A review of nanobody designs against an Omp19-domain protein from Histidinibacterium lentulum

The target is an alkaline proteinase inhibitor/outer membrane lipoprotein Omp19 domain-containing protein from Histidinibacterium lentulum, possibly represented here by a single domain. Its site combines nonpolar side chains on several strands with neighboring loops and acidic residues. No experimental measurements are used, so all structures and binding effects are computational predictions.

Target sequence: MAQPVAGAPPQGTAPAPASLQERLSGSRLDLREQGGDAEPMTMLLNADGTSQTSVAGLTLTARWQATGDQLCQTDVRFMGMPSDDPSPQCVRVAVSGDRITMTGPGSDGDPETMTGTITPL

Starting nanobody, 122 residues: QVQLQESGGGLVQAGGSLRLSCAASGTIPSIYFMGWYRQAPGKERELVASILSDGTINYADSVKGRFTISRDNAKNTVYLQMNSLKPEDTAVYYCAVLNLDRRGRLAFKFYWGQGTQVTVSS

Here is the predicted structure of the unmutated complex.
Amino acid sequence: MAQPVAGAPPQGTAPAPASLQERLSGSRLDLREQGGDAEPMTMLLNADGTSQTSVAGLTLTARWQATGDQLCQTDVRFMGMPSDDPSPQCVRVAVSGDRITMTGPGSDGDPETMTGTITPL
Amino acid sequence: QVQLQESGGGLVQAGGSLRLSCAASGTIPSIYFMGWYRQAPGKERELVASILSDGTINYADSVKGRFTISRDNAKNTVYLQMNSLKPEDTAVYYCAVLNLDRRGRLAFKFYWGQGTQVTVSS
């Protein structure tokens, strides 16, 4: 059964990755909140399954994996402090070329959207 | 959305003291980080002091022993007591808050205050 590849590049480019995991592995995401004032952030998604998110000189680390259209982080630590919620931290992801959109409920339950770019590490 | 209101800045002579306050208001379900950054003219904004939800406190080396951060969780307010002030402490001081998304999100929301000027004269 062939896997559909969302956001596949048009003609004249390399074939689209087979999965979101493949597309994001070894990438840097530069993200900004859509329609909000939150500080921009940089997320590194390492091929070894570790991640590092940086904002305002602060560091959040985790393990990451993508399944379907979801990107999830586990073992989340902020400046070494474990999250008080150990459940997986997941968002829905859409990729178009080198653009990425992440969507999930915000801190007060309203949808929150981050947008940005994907570049190789 | 979180709104931050700083107060307590001003002009002080070297060796003097100031106490900064920052009250967070709005939707504040879980604040994991409260801190103070400063930005001197022509320099990058730097973290001065922080306090995490587990009580962990960190200071920049340049202010250790002179500055004390504290928070009042009931008021969602963070304080910076600045003693033995030096002219090199002159900067705009920014309160900052991090609110982690508790429902399994990758994004967390980092908010800045509008800044309060601290000027230390010789």
């Amino acid at each position: 059964m062939a896997q559909p590849v969302a956001g596949a590049p048009p003609q004249g480019t390399a074939p689209a990755p087979a999965s979101l995991q493949e597309r994001l592995s070894g990438s840097r995401l530069d993200l900004r909140e859509q329609g909000g004032d939150a500080e921009p952030m940089t997320m590194l998604l390492n091929a070894d399954g570790t991640s590092q998110t940086s904002v305002a000189g602060l560091t959040l680390t985790a393990r990451w994996q993508a399944t379907g259209d979801q990107l999830c982080q586990t073992d989340v630590r902020f400046m070494g402090m474990p999250s008080d919620d150990p459940s997986p931290q997941c968002v829905r992801v859409a990729v178009s070329g080198d653009r990425i959109t992440m969507t999930g409920p915000g801190s007060d339950g309203d949808p929150e959207t981050m947008t940005g770019t994907i570049t190789p590490l | 959305q979180v709104q931050l209101q700083e107060s307590g800045g001003g002009l002080v002579q070297a060796g003097g003291s100031l106490r900064l306050s920052c009250a967070a208001s709005g939707t504040i379900p879980s604040i994991y980080f409260m801190g103070w950054y400063r930005q001197a003219p022509g320099k990058e904004r730097e973290l001065v002091a922080s306090i995490l939800s587990d009580g962990t406190i960190n200071y920049a080396d340049s202010v250790k022993g002179r500055f004390t951060i504290s928070r009042d969780n009931a008021k969602n307010t963070v304080y910076l007591q600045m003693n033995s002030l030096k002219p090199e402490d002159t900067a705009v001081y920014y309160c900052a808050v991090l609110n982690l998304d508790r429902r399994g999100r990758l994004a967390f929301k980092f908010y800045w205050g509008q800044g309060t000027q601290v000027t230390v004269s010789s």

Numbering runs sequentially along each chain, not by an antibody scheme. The nanobody starts with CDR1 and CDR2 against target Leu58, Phe78 and Met81, and CDR3 extending across target Val55, Leu60 and Val91. Its framework meets target Glu39 and Ala56. Every swap is in the binder, and each candidate is compared with the working design, the best so far.

The first candidate is Phe33→Ile in CDR1, where the ring rests on target Leu58 and Phe78. The swap is predicted to be harmless but no gain, and is not kept. Isoleucine reaches only Leu58, but the pose shifts and binder Leu100 picks up target Phe78, which may compensate.

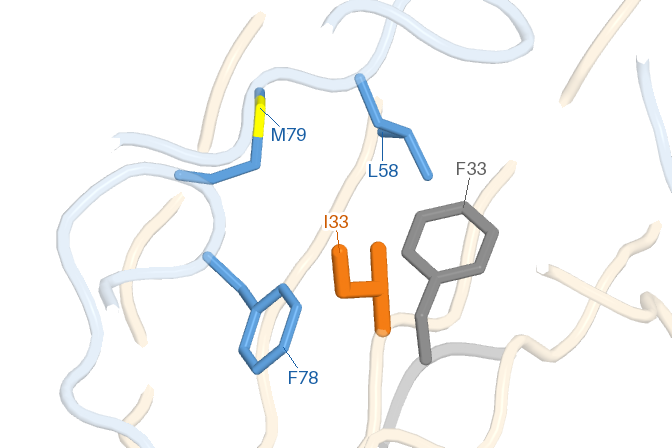
Phe33→Ile beside target Leu58, Phe78 and Met79, with the old side chain gray, the new one orange and target residues blue. These views use one predicted model apiece and draw its polar contacts as dashes; only those that persist from model to model count as bonds in the text.

Arg103→Gly/Arg105→Pro/Phe108→Arg/Lys109→Asp alters CDR3. Arg103 grazes the target, the Arg105 backbone hydrogen-bonds to target Gln89, Phe108 covers target Val55 and Leu60, and Lys109 pairs with target Glu33 and Glu112. The candidate is predicted to destabilize the complex. In a shifted pose, Arg108 takes over the Glu33 salt bridge and Asp109 has no stable partner. The new charge pair probably cannot repay the lost nonpolar packing.

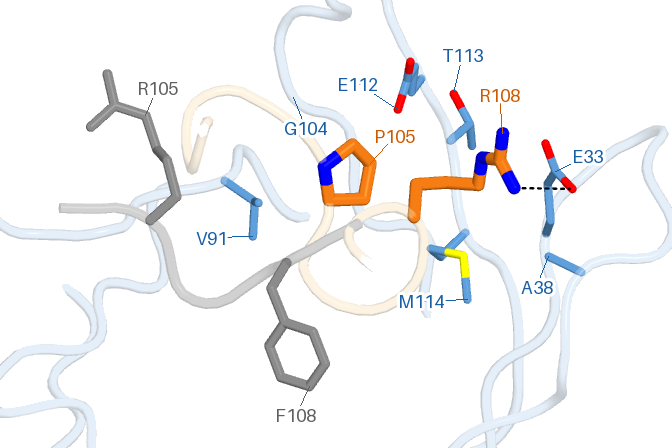
Arg105→Pro/Phe108→Arg near target Glu33, Val91 and Glu112, with the old binder laid onto the new pose.

Ser53→Ala changes a CDR2 residue that just brushes target Met81. The predicted effect is neutral, so the starting design stays. Alanine packs against the methionine, but this small contact seems to add little.

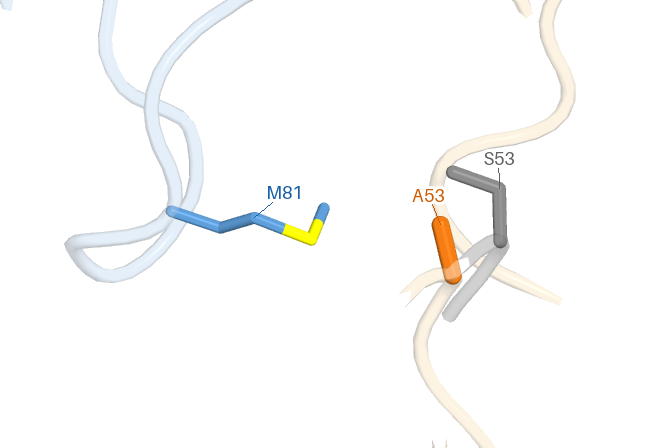
Ser53→Ala beside target Met81.

Next comes Ile31→Lys/Leu98→Phe/Asp101→Ala/Arg105→Met. Ile31 in CDR1 has no steady partner. In CDR3, Leu98 touches target Phe78, Asp101 skims target Gly106, and Arg105 has its backbone bond to target Gln89. The modelled interface improves, and this becomes the working design. The pose shifts, with Lys31 forming a salt bridge to target Asp84, Phe98 meeting Phe78, Met105 lying against Gln89 and Ala101 free. Charge pairing and added nonpolar surface are plausible causes, though no swap is isolated.

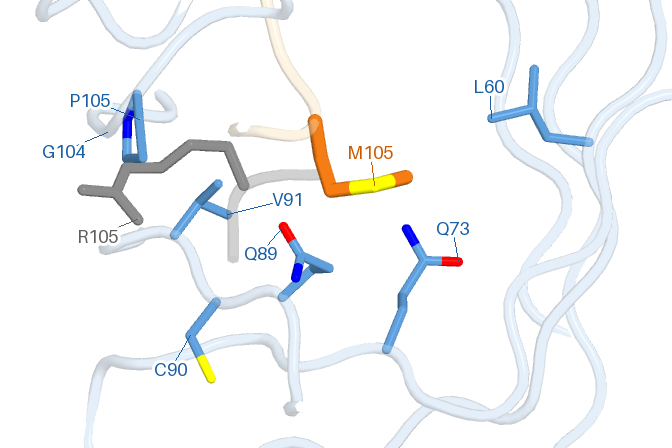
Arg105→Met among target Leu60, Gln73, Gln89 and Val91.

Phe33→Trp enlarges the ring lying on target Leu58 and Phe78. The result is inferior by the score and is dropped. Tryptophan keeps both partners, while binder Phe108 loses a backbone hydrogen bond to target Glu39. The local contacts do not explain the decline.

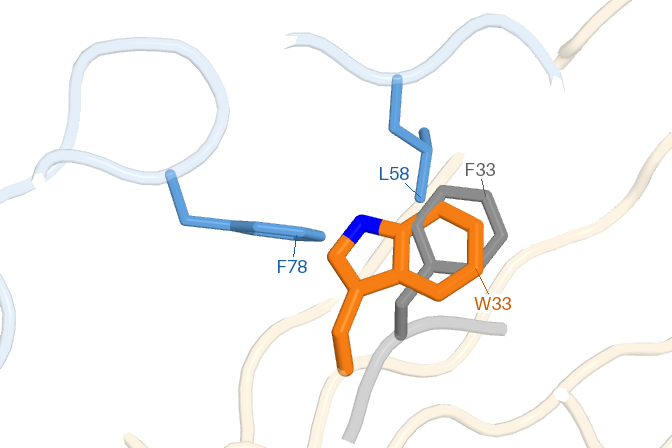
Phe33→Trp beside target Leu58 and Phe78.

Phe33→Trp/Ala101→Asp/Arg102→Leu/Phe108→Leu combines that swap with CDR3 changes. Phe33 lies on the same pair, Ala101 is free, Arg102 touches target Ser107, and Phe108 covers target Met41, Val55 and Leu60. The set is predicted to stabilize the complex, and all four swaps carry forward. Leu108 keeps those nonpolar partners, Asp101 and Leu102 make only light contacts, and binder Phe110 regains target Val55. Since Trp33 alone is unfavorable, the gain probably comes from its companions or from the combination.

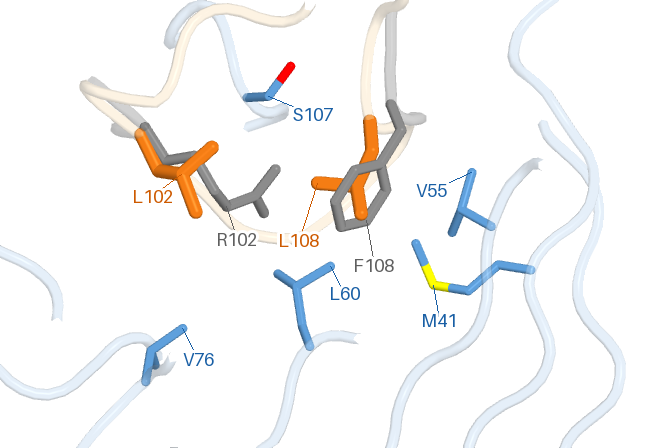
Phe108→Leu/Arg102→Leu near target Met41, Val55, Leu60, Val76 and Ser107.

In Lys31→Glu/Asp54→Asn/Asp101→Trp/Arg103→His, the outgoing Lys31 pairs with target Asp84, Asp54 in CDR2 touches target Met81, and Asp101 brushes target Ser107. Arg103 bonds to Ser107 backbone to backbone. The predicted effect is strongly negative. Glu31 puts a like charge beside Asp84, Trp101 finds no lasting partner, and His103 lacks the backbone bond. Repulsion and a loosened CDR3 are both likely contributors.

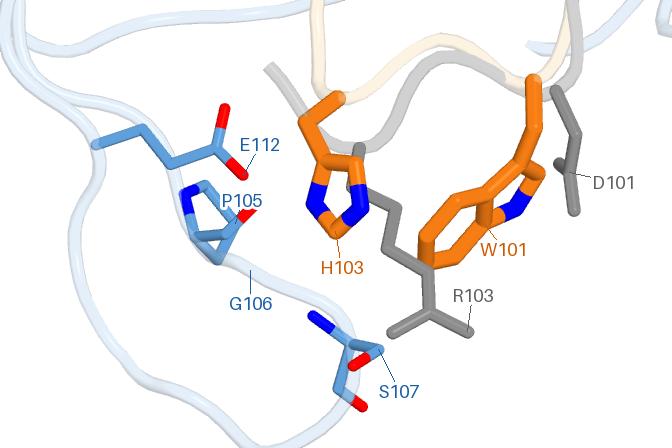
Arg103→His/Asp101→Trp near target Pro105, Gly106 and Ser107, with the old binder laid onto the new pose.

Asp54→Asn/Arg103→Gly/Met105→Pro/Lys109→Asp again replaces the residues touching target Met81 and the Ser107 backbone. It also replaces Met105, which bonds to the backbone of target Pro105, and Lys109, which pairs with target Glu112. The candidate is predicted to be harmful. Binder Pro105 reaches target Val91 but has no amide hydrogen to donate, and Asp109 bonds to Ser107 without a salt bridge. Binder Gly104 also loses its bond to target Gly106, so broken backbone pairing may explain part of the loss.

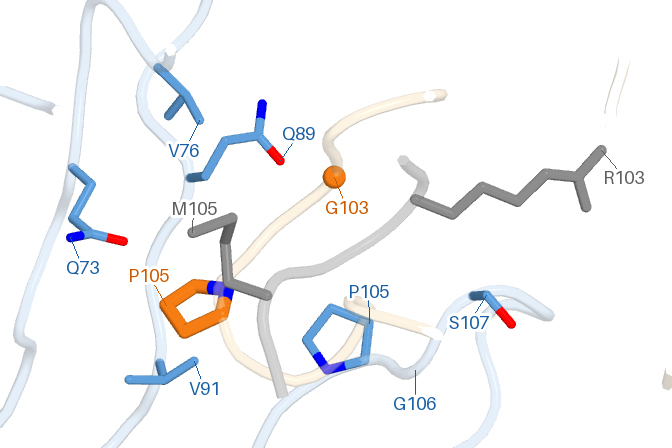
Met105→Pro/Arg103→Gly near target Gln89, Val91, Pro105 and Ser107.

Gly104→Met/Met105→Asn/Ala107→Gln/Phe110→Arg replaces two backbone partners of the target's Pro105 and Gly106. Ala107 touches target Glu112, and Phe110 covers target Val55, Ala56 and Leu58. The modelled interface deteriorates sharply. Both backbone bonds disappear, and Arg110 turns to target Glu39, which loses its salt bridge with framework Arg45. Gln107 adds contacts, but apparently too little to offset these losses.

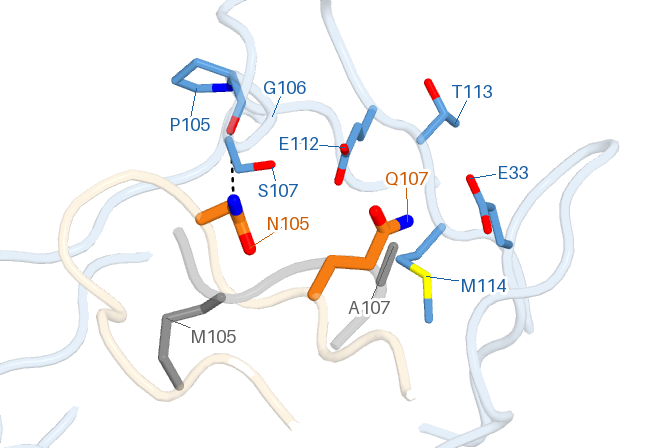
Met105→Asn/Ala107→Gln near target Pro105, Gly106, Glu112 and Met114.

Phe98→Tyr/Leu100→Arg/Ala107→Pro/Phe110→Met changes two residues on target Phe78, the alanine at target Glu112 and the ring over target Val55, Ala56 and Leu58. It is far inferior by the score. Tyr98 holds Phe78 and Pro107 meets target Met114, but Arg100 leaves Phe78 and Met110 retains only Leu58. Thinner coverage of the nonpolar surface is a likely cause.

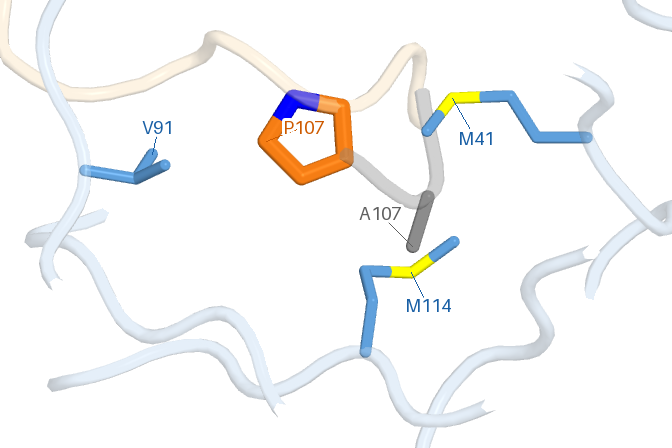
Ala107→Pro near target Met41, Val91 and Met114, with the old binder laid onto the new pose.

Another CDR3 set is Leu102→Pro/Gly104→Ser/Met105→Ile/Leu108→Phe. Leu102 contacts the target lightly, Gly104 and Met105 pair with its backbone, and Leu108 lies on target Met41, Val55 and Leu60. The predicted effect is negative. Ile105 finds target Met43, Leu71 and Val91, and Pro102 and Ser104 form new hydrogen bonds, but the earlier backbone pairing goes and Phe108 keeps only Leu60. The new contacts seem a poor substitute for the old arrangement.

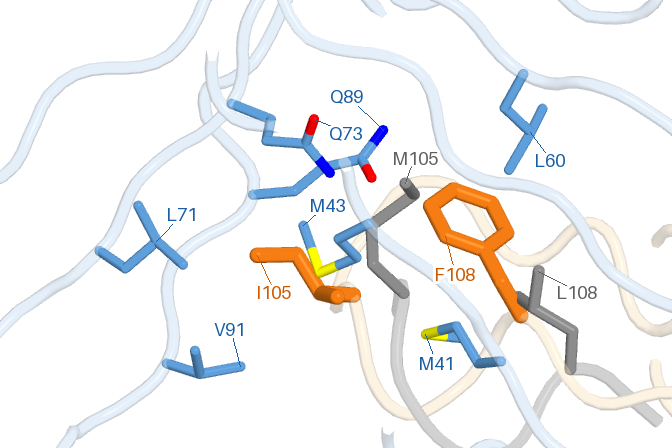
Met105→Ile/Leu108→Phe among target Met41, Met43, Leu60, Leu71 and Val91.

Phe98→Val/Arg103→Leu/Gly104→Ile/Lys109→Asn replaces the ring on target Phe78, the backbone partners of target Ser107 and Gly106, and the lysine at target Glu112. It is predicted to destabilize the complex greatly. The pose moves, Leu103 settles on target Leu60, Val76 and Phe78, and Val98 and Asn109 make only glancing contact. Binder Met105 and Leu106 also lose backbone bonds, suggesting that the loop has slipped out of register.

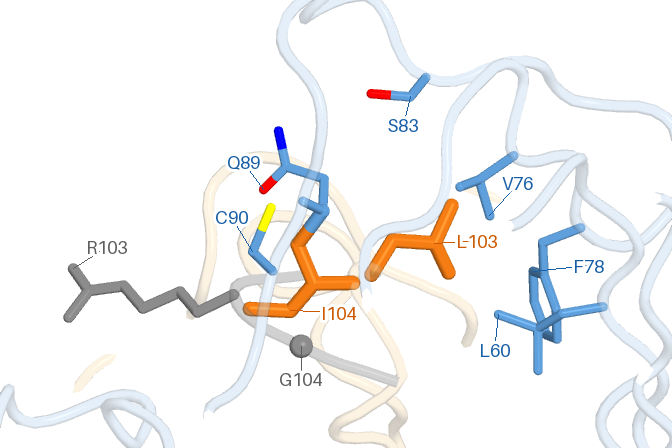
Arg103→Leu/Gly104→Ile near target Leu60, Val76, Phe78 and Gln89, with the old binder laid onto the new pose.

Phe98→Ile/Arg103→Thr/Leu108→Ala/Phe110→Lys changes the residues on target Phe78, Ser107, Met41 and Ala56, respectively. The candidate is predicted to be very harmful. No reliable pose emerges, so new contacts cannot be read. Shrinking or charging several nonpolar residues at once may leave too little to hold the binder.

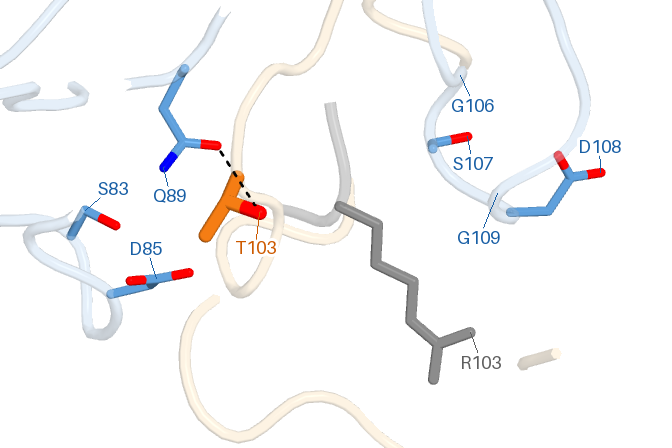
Arg103→Thr with target Gln89, Gly106, Ser107 and Asp108.

Arg103→Tyr/Gly104→Asp/Leu108→His/Phe110→Leu replaces the backbone partners of target Ser107 and Gly106 and both residues covering target Val55. The modelled interface deteriorates severely. Tyr103 gains packing and a hydrogen bond to target Gln73, but His108 holds only target Leu60 and Leu110 only target Leu58. Losing the Val55 contacts along with the backbone bonds probably outweighs the gain.

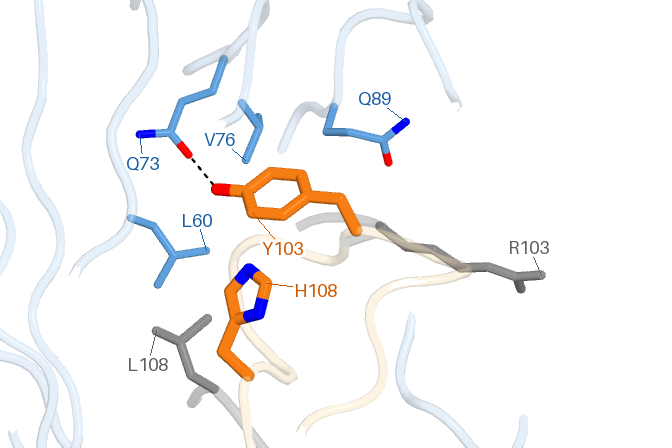
Arg103→Tyr/Leu108→His near target Leu60, Gln73, Val76 and Gln89, with the old binder laid onto the new pose.

Phe98→Val/Arg103→Phe/Ala107→Pro/Phe110→Val alters the residues at target Phe78, Ser107, Glu112 and Val55, respectively. It is inferior by the score. In a shifted pose, Phe103 lies on target Leu60, Val76 and Phe78, while both valines scarcely reach the target. The new ring may partly make up for the two removed.

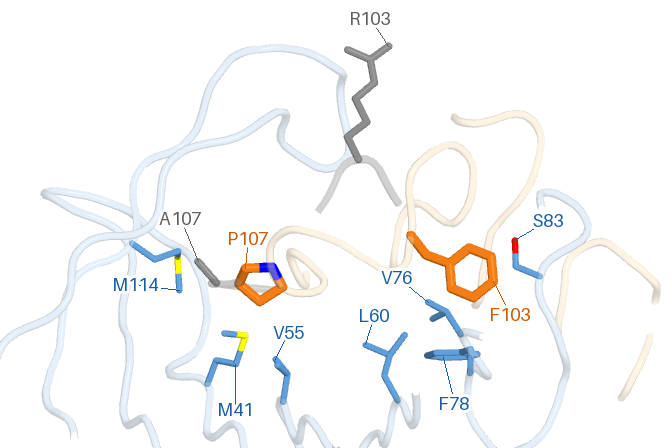
Arg103→Phe/Ala107→Pro near target Leu60, Val76, Phe78 and Met114, with the old binder laid onto the new pose.

Phe110→Tyr adds a hydroxyl to the ring on target Val55, Ala56 and Leu58. The predicted effect is strongly negative. Tyrosine keeps these partners and hydrogen-bonds to the Val55 backbone, yet framework Tyr37 loses its packing on target Ala56 and Trp112 its bond to target Glu39. Accommodating the hydroxyl seems to disturb the neighboring framework contacts.

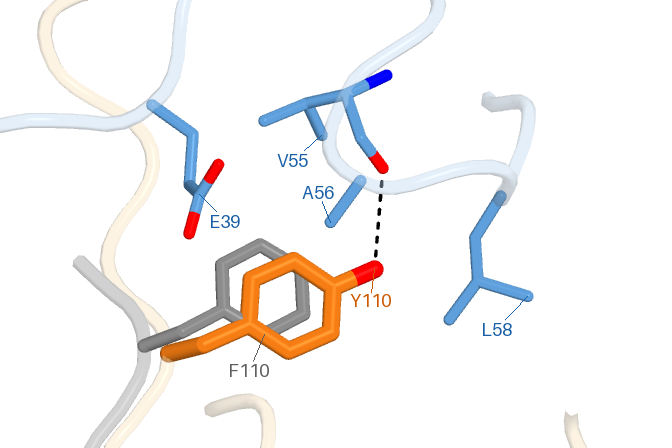
Phe110→Tyr beside target Glu39, Val55, Ala56 and Leu58.

Leu102→Ile changes the branching of a residue that only grazes target Leu60, Val76 and Ser107. The swap is predicted to be helpful and joins the working design. Isoleucine packs on target Phe78 and Ser107, and binder Phe98 gains target Leu58, although Trp33 leaves Phe78. The two side chains are the same size, so better shape fit is the likely reason.

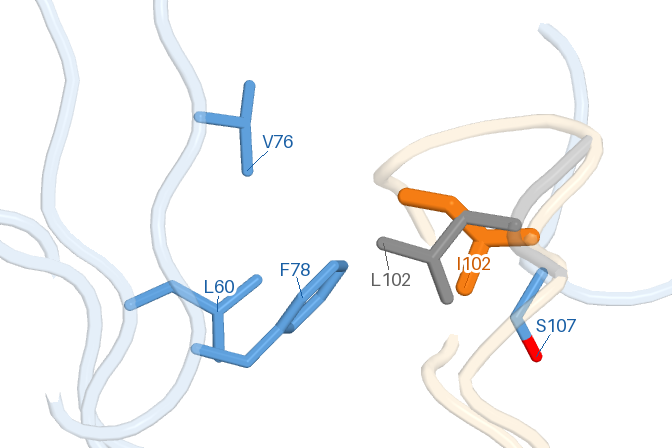
Leu102→Ile near target Leu60, Val76, Phe78 and Ser107.

Leu52→Gly/Arg103→His/Lys109→Arg/Phe110→Leu removes a CDR2 side chain from target Met81 and changes the CDR3 residues at target Ser107, Glu112 and Val55. It is predicted to destabilize the complex substantially. Arg109 pairs with target Glu33, Asp37 and Glu112, but the pose shifts, Gly52 loses contact, and His103 and Leu110 hardly engage. Binder Lys31 also parts from target Asp84. Added charge pairing again seems unable to replace lost packing.

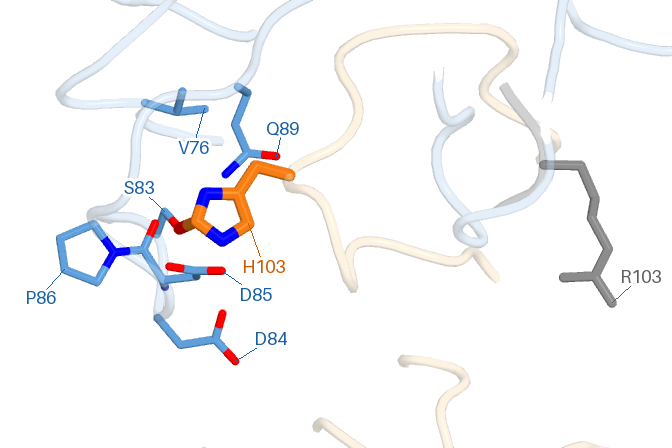
Arg103→His near target Ser83, Asp84 and Gln89, with the old binder laid onto the new pose.

The best design overall is the Leu102→Ile candidate, which is far superior to the start by the score and has a confidently predicted interface. Its net changes are Ile31→Lys/Phe33→Trp/Leu98→Phe/Arg102→Ile/Arg105→Met/Phe108→Leu.

Final sequence: QVQLQESGGGLVQAGGSLRLSCAASGTIPSKYWMGWYRQAPGKERELVASILSDGTINYADSVKGRFTISRDNAKNTVYLQMNSLKPEDTAVYYCAVFNLDIRGMLALKFYWGQGTQVTVSS

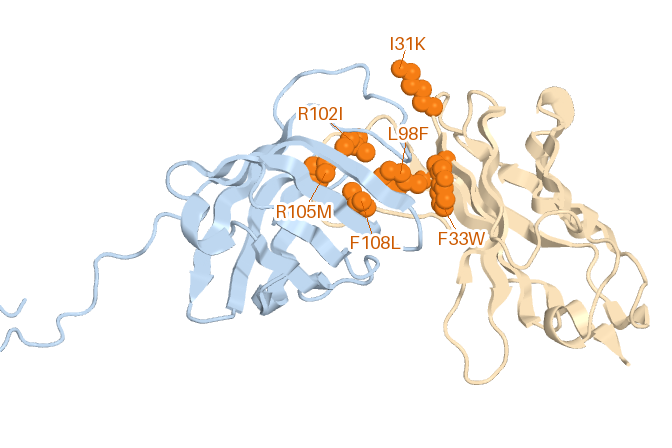
The whole final complex, with the target pale blue, the binder pale orange and side chains that differ from the start as orange spheres.

The predictions favor a CDR3 whose backbone, at binder positions 103 to 106, pairs with target Pro105, Gly106 and Ser107. Arg103 and Gly104 are best left in place, although neither is tested alone. Around this stretch they favor nonpolar side chains: binder Phe98, Leu100 and Ile102 on target Phe78, Met105 and Leu108 on target Leu60, Leu106 on target Val91 and Met114, and Leu52 on target Met81. Binder position 110 favors an unmodified phenylalanine over target Val55, Ala56 and Leu58, with framework Tyr37 and Trp112 holding target Ala56 and Glu39. Positive residues suit the target's acids, with binder Lys31 at Asp84, Arg45 at Glu39, and Lys109 at Glu33 and Glu112.

The predictions argue against acids at binder positions 31 and 109, small or polar replacements on the nonpolar surface, and changes that break the backbone pairing, though most of this evidence comes from combined swaps. An added hydrogen bond or salt bridge is not favored when it costs existing packing.